The binder, a nanobody (VHH), covered a patch of helices and adjoining loops on a putative thioesterase domain-containing protein from Cyanobacteriota. This surface took in the N-terminal helix, a second helix running into a proline-containing loop, a short neighbouring loop and part of a later helix. All structures and binding outcomes described here were predicted by computer, and none was measured.

Target sequence: MTSDCTAVEQYLHEHIPISAAMAVTVSAIHPQVILSVPLQPNINHRQTGFGGSISTLAILSAWTFVHIQLQPLPKPYRIVIQDNSVEYLQPVTSDFEARCASPSPETWQRFLKILQRKGKSRIQLAAEVYAVDQLVGTFTGNYVALDIQKA

Starting nanobody: EVQLVESGGRLVRTGGSLRLSCAASGFTSSYYPIGWFRQAPGKEREVVAAITSGAGTTWHADFVKGRFTISRDNAKNTVYLQMNSLKPEDTAVYYCAAPGFGGKVDREEDYAYWGQGTQVTVSS

Folding the sequences together gives this model.
Amino acid sequence: MTSDCTAVEQYLHEHIPISAAMAVTVSAIHPQVILSVPLQPNINHRQTGFGGSISTLAILSAWTFVHIQLQPLPKPYRIVIQDNSVEYLQPVTSDFEARCASPSPETWQRFLKILQRKGKSRIQLAAEVYAVDQLVGTFTGNYVALDIQKA
Amino acid sequence: EVQLVESGGRLVRTGGSLRLSCAASGFTSSYYPIGWFRQAPGKEREVVAAITSGAGTTWHADFVKGRFTISRDNAKNTVYLQMNSLKPEDTAVYYCAAPGFGGKVDREEDYAYWGQGTQVTVSS
Repeated sequence: MTSDCTAVEQYLHEHIPISAAMAVTVSAIHPQVILSVPLQPNINHRQTGFGGSISTLAILSAWTFVHIQLQPLPKPYRIVIQDNSVEYLQPVTSDFEARCASPSPETWQRFLKILQRKGKSRIQLAAEVYAVDQLVGTFTGNYVALDIQKA
Repeated sequence: EVQLVESGGRLVRTGGSLRLSCAASGFTSSYYPIGWFRQAPGKEREVVAAITSGAGTTWHADFVKGRFTISRDNAKNTVYLQMNSLKPEDTAVYYCAAPGFGGKVDREEDYAYWGQGTQVTVSS
């Protein structure tokens, strides 16, 4: 279990280098994707959590969820975010984490079936950002997966 | 300790049906893709079907299309292979396996955990 988190973390750092600069760790991939960062490298000029880091961590949490689900399939897929919205609820003064909300099984299976039939599919995903036990941000994002061989 | 144990293999006549079970212990199998492989005497082991994590998306090799169906029962920590319209060329030892992170479900070299296998024999 923990070796899988380490492997995902290494993948993120290698292929998305900003995640290494932010010191992203993968705290969980099952049953929920949780990505964590220390506060210090992610501060703004007021010594609280930088809004860019908060939004990036949320974006990465949902990207990671899709990646983990699609990576094992034989066909290569590209995953991109199309748009997103983040609400910053209060200043962040500690280490923080993004928790990706799992889509319903029905929504996920529909996404997969369309992707496999058409080579392209879209899904809206959500995440919440916590500093310890305090909800400090909310995220929704629209992701697109593409079959690289059909594009 | 991570273990996968296949069961259900037996002798069956051409055109018959058989369900194989892959019981997982020491881990939550629904968090991982699970694949079924087979190896006939004198042949290389080949992937038959796979299912991704959760309820999962199923994938089947072309040579079993329409005849075999992979499924899982997450409450029982078990993955199944329903085999219909069996042919003598389906005679093989059938294995279930789980890949490591980064692995593809159709690439044998990407699987880290293997069961011991169960023999399926299809008579003429």

Residues were numbered sequentially along each chain, without an antibody numbering scheme. Each design was made from, and compared with, the current lead, initially the starting nanobody.

## Design 1: G103T

Binder G103, in the third binding loop (CDR3), only grazed target Q71 and P72. With threonine there, the design ranked worse and was set aside. No reliable pose emerged, but threonine branches at its β-carbon, next to the backbone, and may have restricted a conformation that glycine adopts easily.

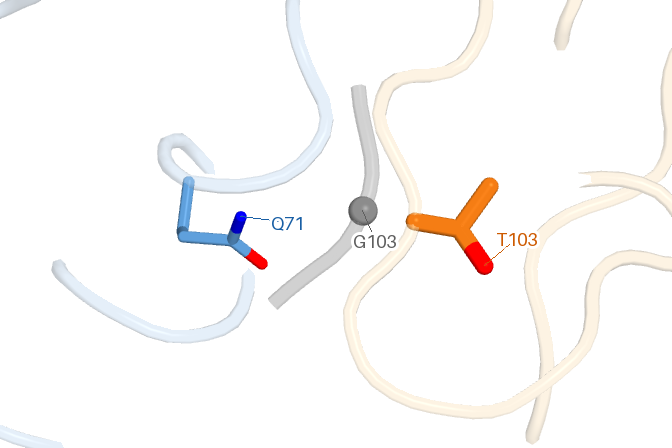
G103T beside target Q71, with the old residue in gray, the new side chain in orange and target residues in blue. Dashes in these pictures mark polar contacts in a single prediction; a bond that most other predictions lack is treated as absent in the text.

## Design 2: K104L

Leucine replaced CDR3 residue K104, which packed against target P72 and hydrogen-bonded to the backbone of Q71 and L73. The mutation was predicted to destabilize the complex and was dropped. Its contacts were uncertain, although leucine lacks the amino group that lets lysine bond to backbone carbonyls, a likely cause of the loss.

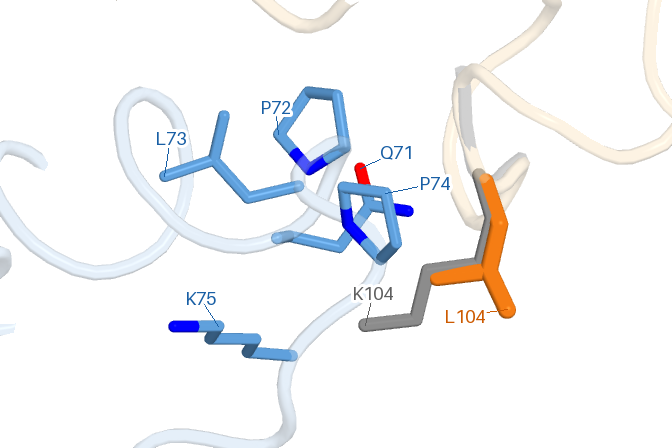
K104L against the target stretch from Q71 to K75.

## Design 3: G102T

G102 in CDR3 used its backbone to hydrogen-bond to target Q71. The threonine variant ranked worse, so glycine stayed. The binder could not be placed with confidence; a branched side chain may have crowded the site or bent the loop away from that bond.

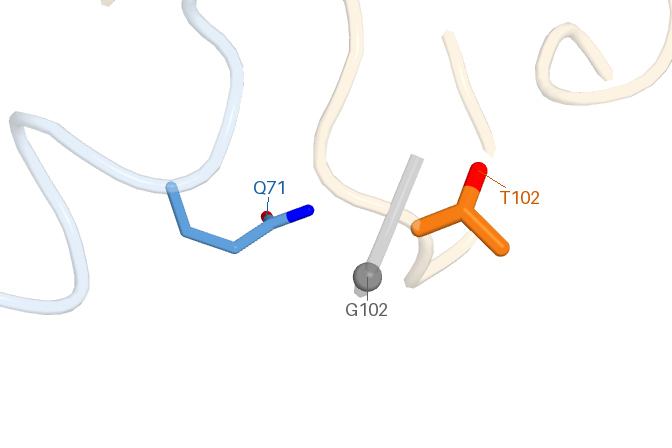
G102T near target Q71, with the variant overlaid on the earlier design's pose.

## Design 4: D106I

CDR3 residue D106, which rested against target P74, was changed to isoleucine. This design ranked far worse and was discarded. It gave no dependable pose, and the original packing did not explain so large an effect. The aspartate's charge or polarity may have supported the loop's shape.

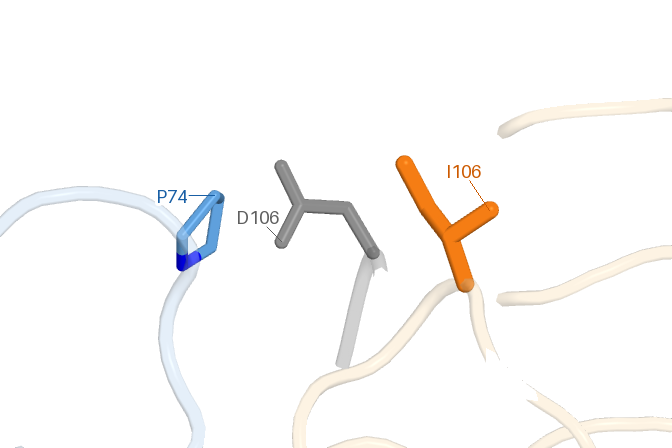
D106I next to target P74.

## Design 5: S53N

In CDR2, asparagine replaced S53, a hydrogen-bond partner of target Q69. The ranking was essentially unchanged, and serine was retained. N53 lay against target H30 instead, while the bond from the backbone of binder G56 to target Q109 disappeared. The new packing may have offset the lost bonds, or they may have contributed little.

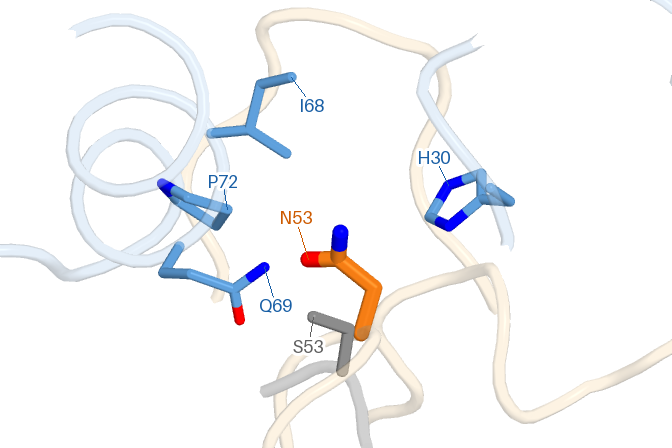
S53N among target H30, I68, Q69 and P72.

## Design 6: F101V

The ring of F101 in CDR3 sat on A7 and V8 of the target's N-terminal helix. Shortening it to valine was predicted to destabilize the complex, and the current lead stood. The new contacts could not be assigned, but valine, though also hydrophobic, probably lacked the reach and broad face needed to cover this helix.

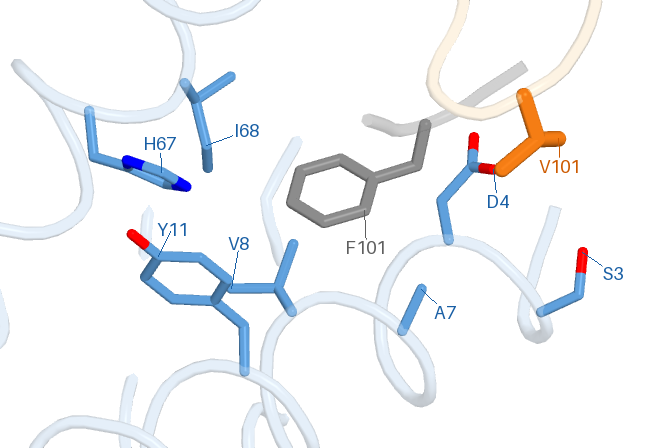
F101V with target residues including A7, V8, Y11 and H67.

## Design 7: D106Y

Tyrosine was placed at CDR3 position 106, where aspartate contacted target P74. The design ranked far worse and was not kept. No trustworthy pose was obtained. Aromatic rings often pack well on proline, yet tyrosine fared as poorly as isoleucine, suggesting that a compact or charged side chain mattered more than added hydrophobic surface.

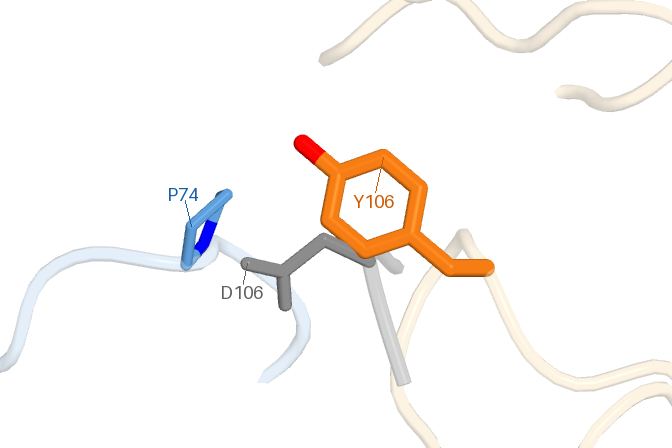
D106Y alongside target P74.

## Design 8: T57R

T57 in CDR2, packed against L112 of the target's later helix, became arginine. Predicted destabilization of the complex left threonine in place. The arginine's position remained unresolved, but a long, charged side chain was plausibly a poor match for a close contact with leucine.

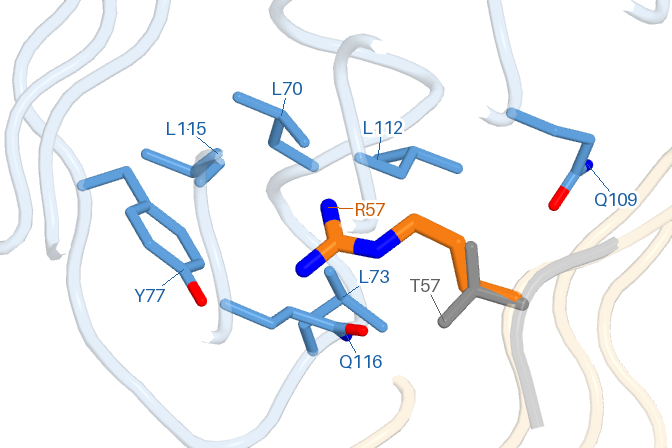
T57R superimposed on the earlier design's pose, near target L73, Q109, L112 and Q116.

## Design 9: K104F

Phenylalanine replaced binder K104, whose side chain lay on target P72 and bonded to the backbone of Q71 and L73. The mutation was predicted to destabilize the complex greatly and was rejected. No reliable contacts could be read. Like leucine, phenylalanine cannot donate side-chain hydrogen bonds, and its rigid ring may also have been harder to accommodate.

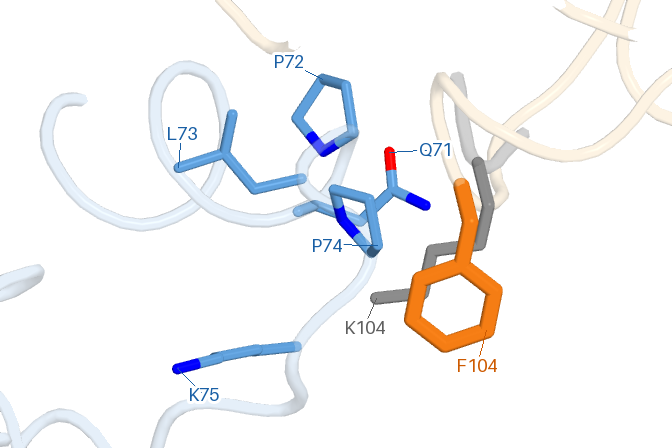
K104F overlaid on the earlier design's pose, beside target Q71 to K75.

## Design 10: Y31G

Y31 in CDR1 contacted target M1, H30 and P31, and its backbone hydrogen-bonded to H30. Reduced to glycine, it gave a design that ranked better and became the current lead.

G31 only brushed target D4, I29 and H30, but other contacts appeared: binder S30 hydrogen-bonded to target H30, binder Y32 packed against target D4, and binder F101 reached target Y11. The bond from binder G56 to target Q109 was lost. Removing the ring, or freeing the backbone, may have let nearby residues settle more favorably, so a residue with extensive contacts was not necessarily a helpful one.

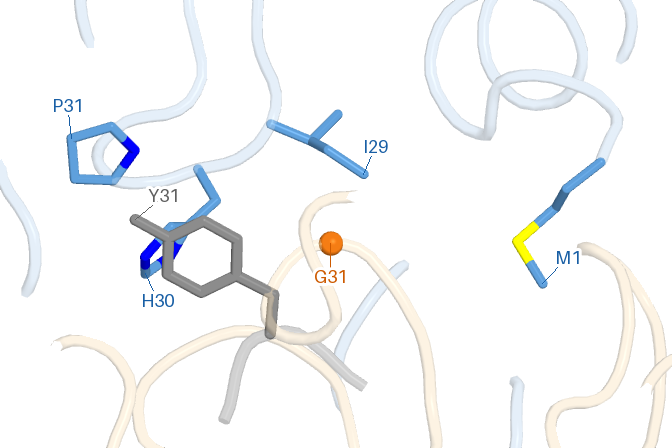
Y31G with target M1, I29, H30 and P31.

## Design 11: G103I

In the current lead, now carrying Y31G, the backbone of binder G103 hydrogen-bonded to target Q71. Isoleucine at this position ranked far worse and was not carried forward. Its pose was uncertain, but isoleucine shares threonine's β-branch, which again pointed to strain or crowding near the backbone.

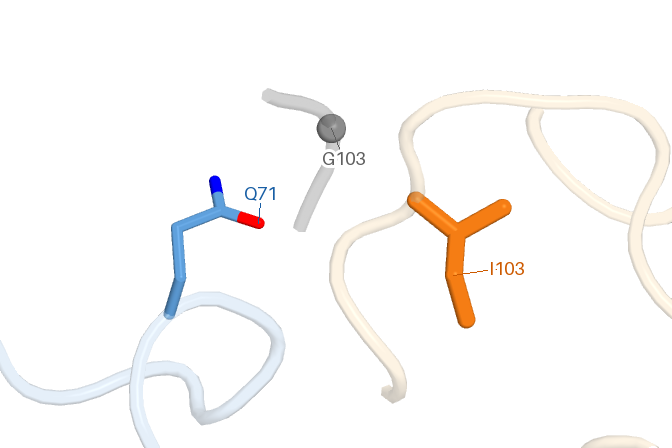
G103I near target Q71.

## Design 12: F101Y

This mutation added a hydroxyl to binder F101, which now touched target A7, V8, Y11 and H67. The design ranked about the same, leaving the current lead unchanged. Y101 kept the packing against target A7, V8 and Y11 and hydrogen-bonded to H67. That bond may only have repaid the cost of removing water from the hydroxyl.

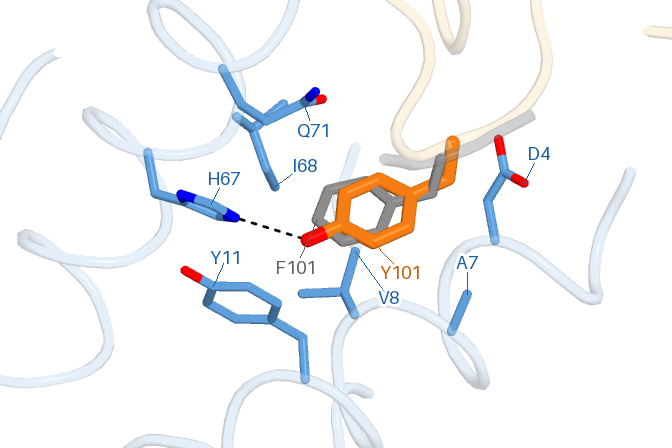
F101Y among target residues including A7, V8, Y11 and H67.

## Design 13: G103Y

Tyrosine was introduced at binder G103, which bonded to target Q71 through its backbone. Predicted stability hardly moved, and glycine was kept. Y103 preserved the bond and leaned on target P72. Binder W59 and F101 gained contacts with target L73 and D4, respectively, while binder S30, Y32 and P33 lost theirs with target H30, D4 and P72. Since a large ring was tolerated, β-branching explained the threonine and isoleucine results better than size did.

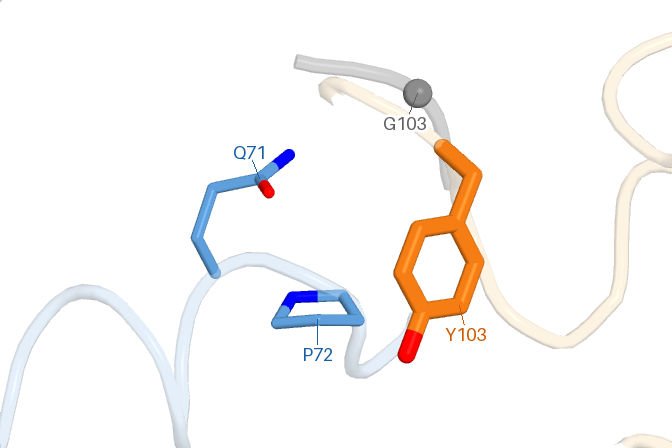
G103Y beside target Q71 and P72.

## Design 14: Y113G

Y113, at the end of CDR3, packed against target M1 and hydrogen-bonded to its backbone. The glycine variant ranked level with the current lead and was not adopted. G113 made no persistent contact with the target. Chain ends are often mobile, so the interaction with M1 was probably worth little.

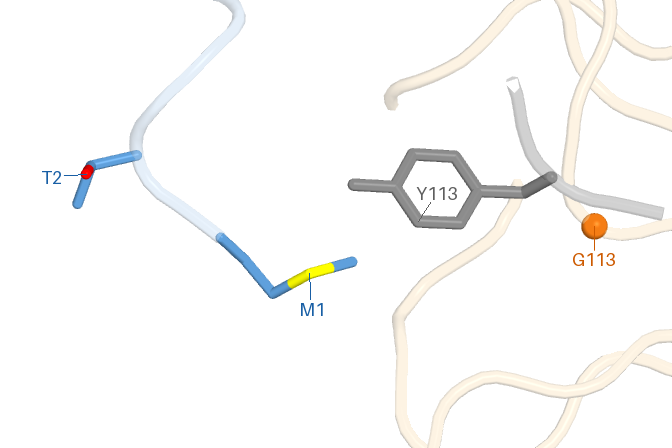
Y113G with target M1 and T2.

## Design 15: P33V

Valine replaced P33 in CDR1, which lay against target P72. The design ranked far better, making Y31G/P33V the current lead.

V33 touched the same proline, so the direct contact did not explain the gain. Elsewhere, binder S29 packed against target S3 and formed a backbone-to-backbone hydrogen bond with D4, and binder Y32 moved from target D4 to I29. Binder S30 lost its bond to target H30, and binder T52 its contact with target P72. Releasing proline's backbone constraint may have allowed CDR1 to fit better while valine maintained the nonpolar packing.

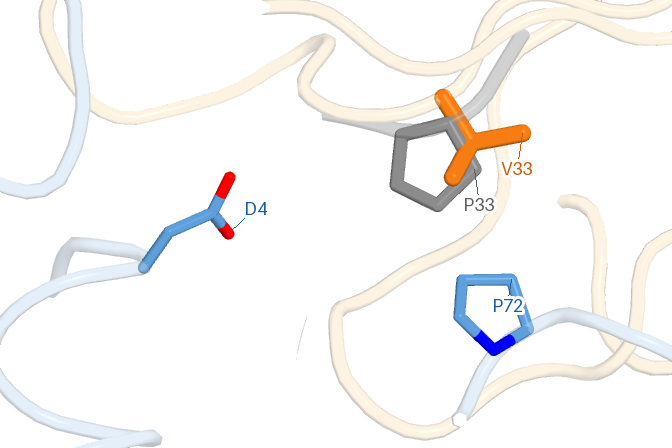
P33V with target D4 and P72.

## Design 16: S29E

S29 in CDR1, which touched target S3 and paired with the backbone of D4, was mutated to glutamate. No clear change in ranking followed, and serine remained. E29 kept both interactions, consistent with a contact largely indifferent to the side chain. Binder Y32 traded hydrogen bonds to target Q69 and the I68 backbone for a bond to Q71 and packing against D4 and P72, apparently an even exchange.

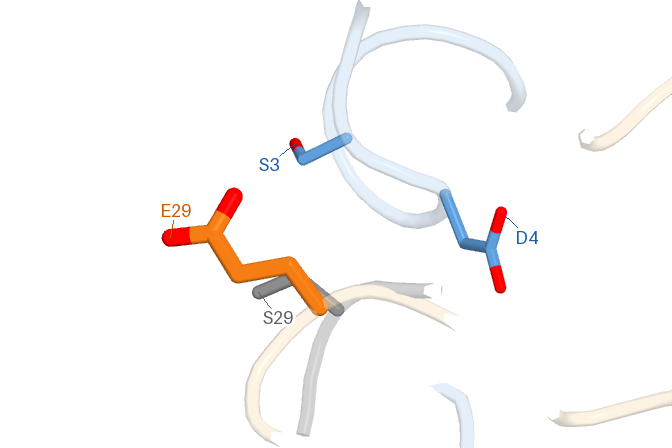
S29E next to target S3 and D4.

## Design 17: F101Y

Tyrosine was tried again at binder position 101, this time in the Y31G/P33V background, where phenylalanine contacted target D4, A7, V8 and I68. The mutation was predicted to stabilize the complex and was kept.

Y101 packed against target D4, A7, V8, Y11, H67 and Q71, hydrogen-bonded to H67, and bonded through its backbone to D4. Binder Y32 gained packing with target D4 and P72 but lost its bond to Q69; binder T52 met target Q69, and binder S29 released target S3 and D4. The same mutation had been neutral before P33V, suggesting that the altered CDR1 let the tyrosine seat more fully.

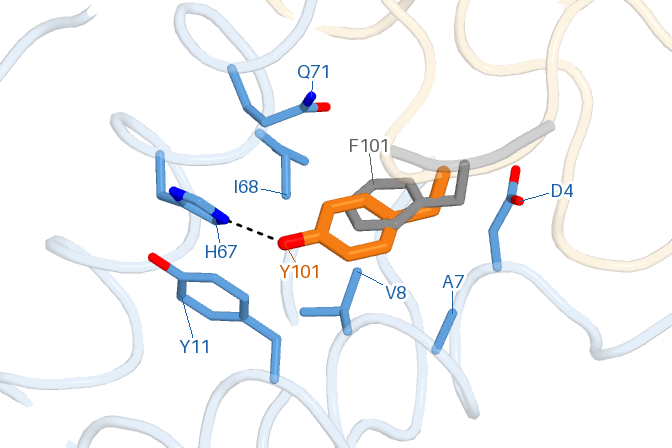
F101Y surrounded by target D4, A7, V8, Y11, H67, I68 and Q71.

## Final design and target preferences

The best design overall was Y31G/P33V/F101Y, which ranked far better than the starting nanobody and had a confidently predicted interface.

Final sequence: EVQLVESGGRLVRTGGSLRLSCAASGFTSSGYVIGWFRQAPGKEREVVAAITSGAGTTWHADFVKGRFTISRDNAKNTVYLQMNSLKPEDTAVYYCAAPGYGGKVDREEDYAYWGQGTQVTVSS

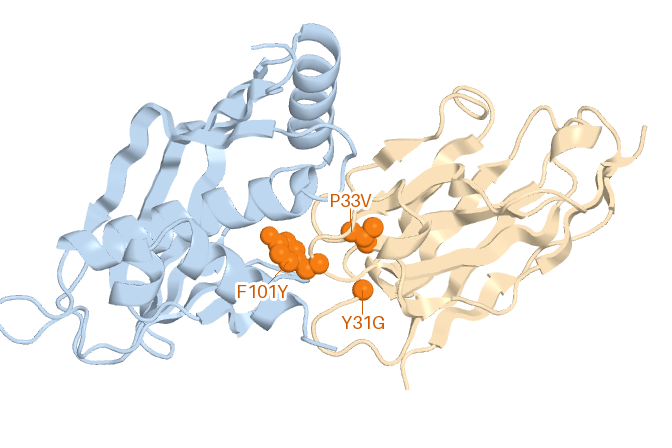
The final complex, with the target in pale blue, the binder in pale orange and the side chains changed by Y31G/P33V/F101Y as orange spheres.

The predictions favored a CDR3 that followed target Q71 to P74 closely. Binder G102, G103 and V105 supplied backbone hydrogen bonds, K104 bonded to the target backbone, and D106 rested on target P74. An aromatic ring at binder position 101 suited the target's N-terminal helix, with tyrosine, bonded to target H67, preferred once V33 was present.

In CDR1, the predictions favored glycine at 31 and valine at 33, flanking a Y32 that contacted target D4, I29, I68, Q71 and P72. In CDR2, the small polar T52, S53 and T57 hydrogen-bonded to target Q69, while binder A55 covered target F65 and W108 and binder W59 covered target L73 and P74. Of these CDR2 positions, only 53 and 57 were varied.

Binder positions 29, 53 and 113 tolerated the substitutions tried, as did 103 with tyrosine. The changes to avoid, according to the predictions, were β-branched residues at 102 or 103, hydrophobic or aromatic replacements for K104 and D106, a short aliphatic side chain at 101, and a long, charged one at 57.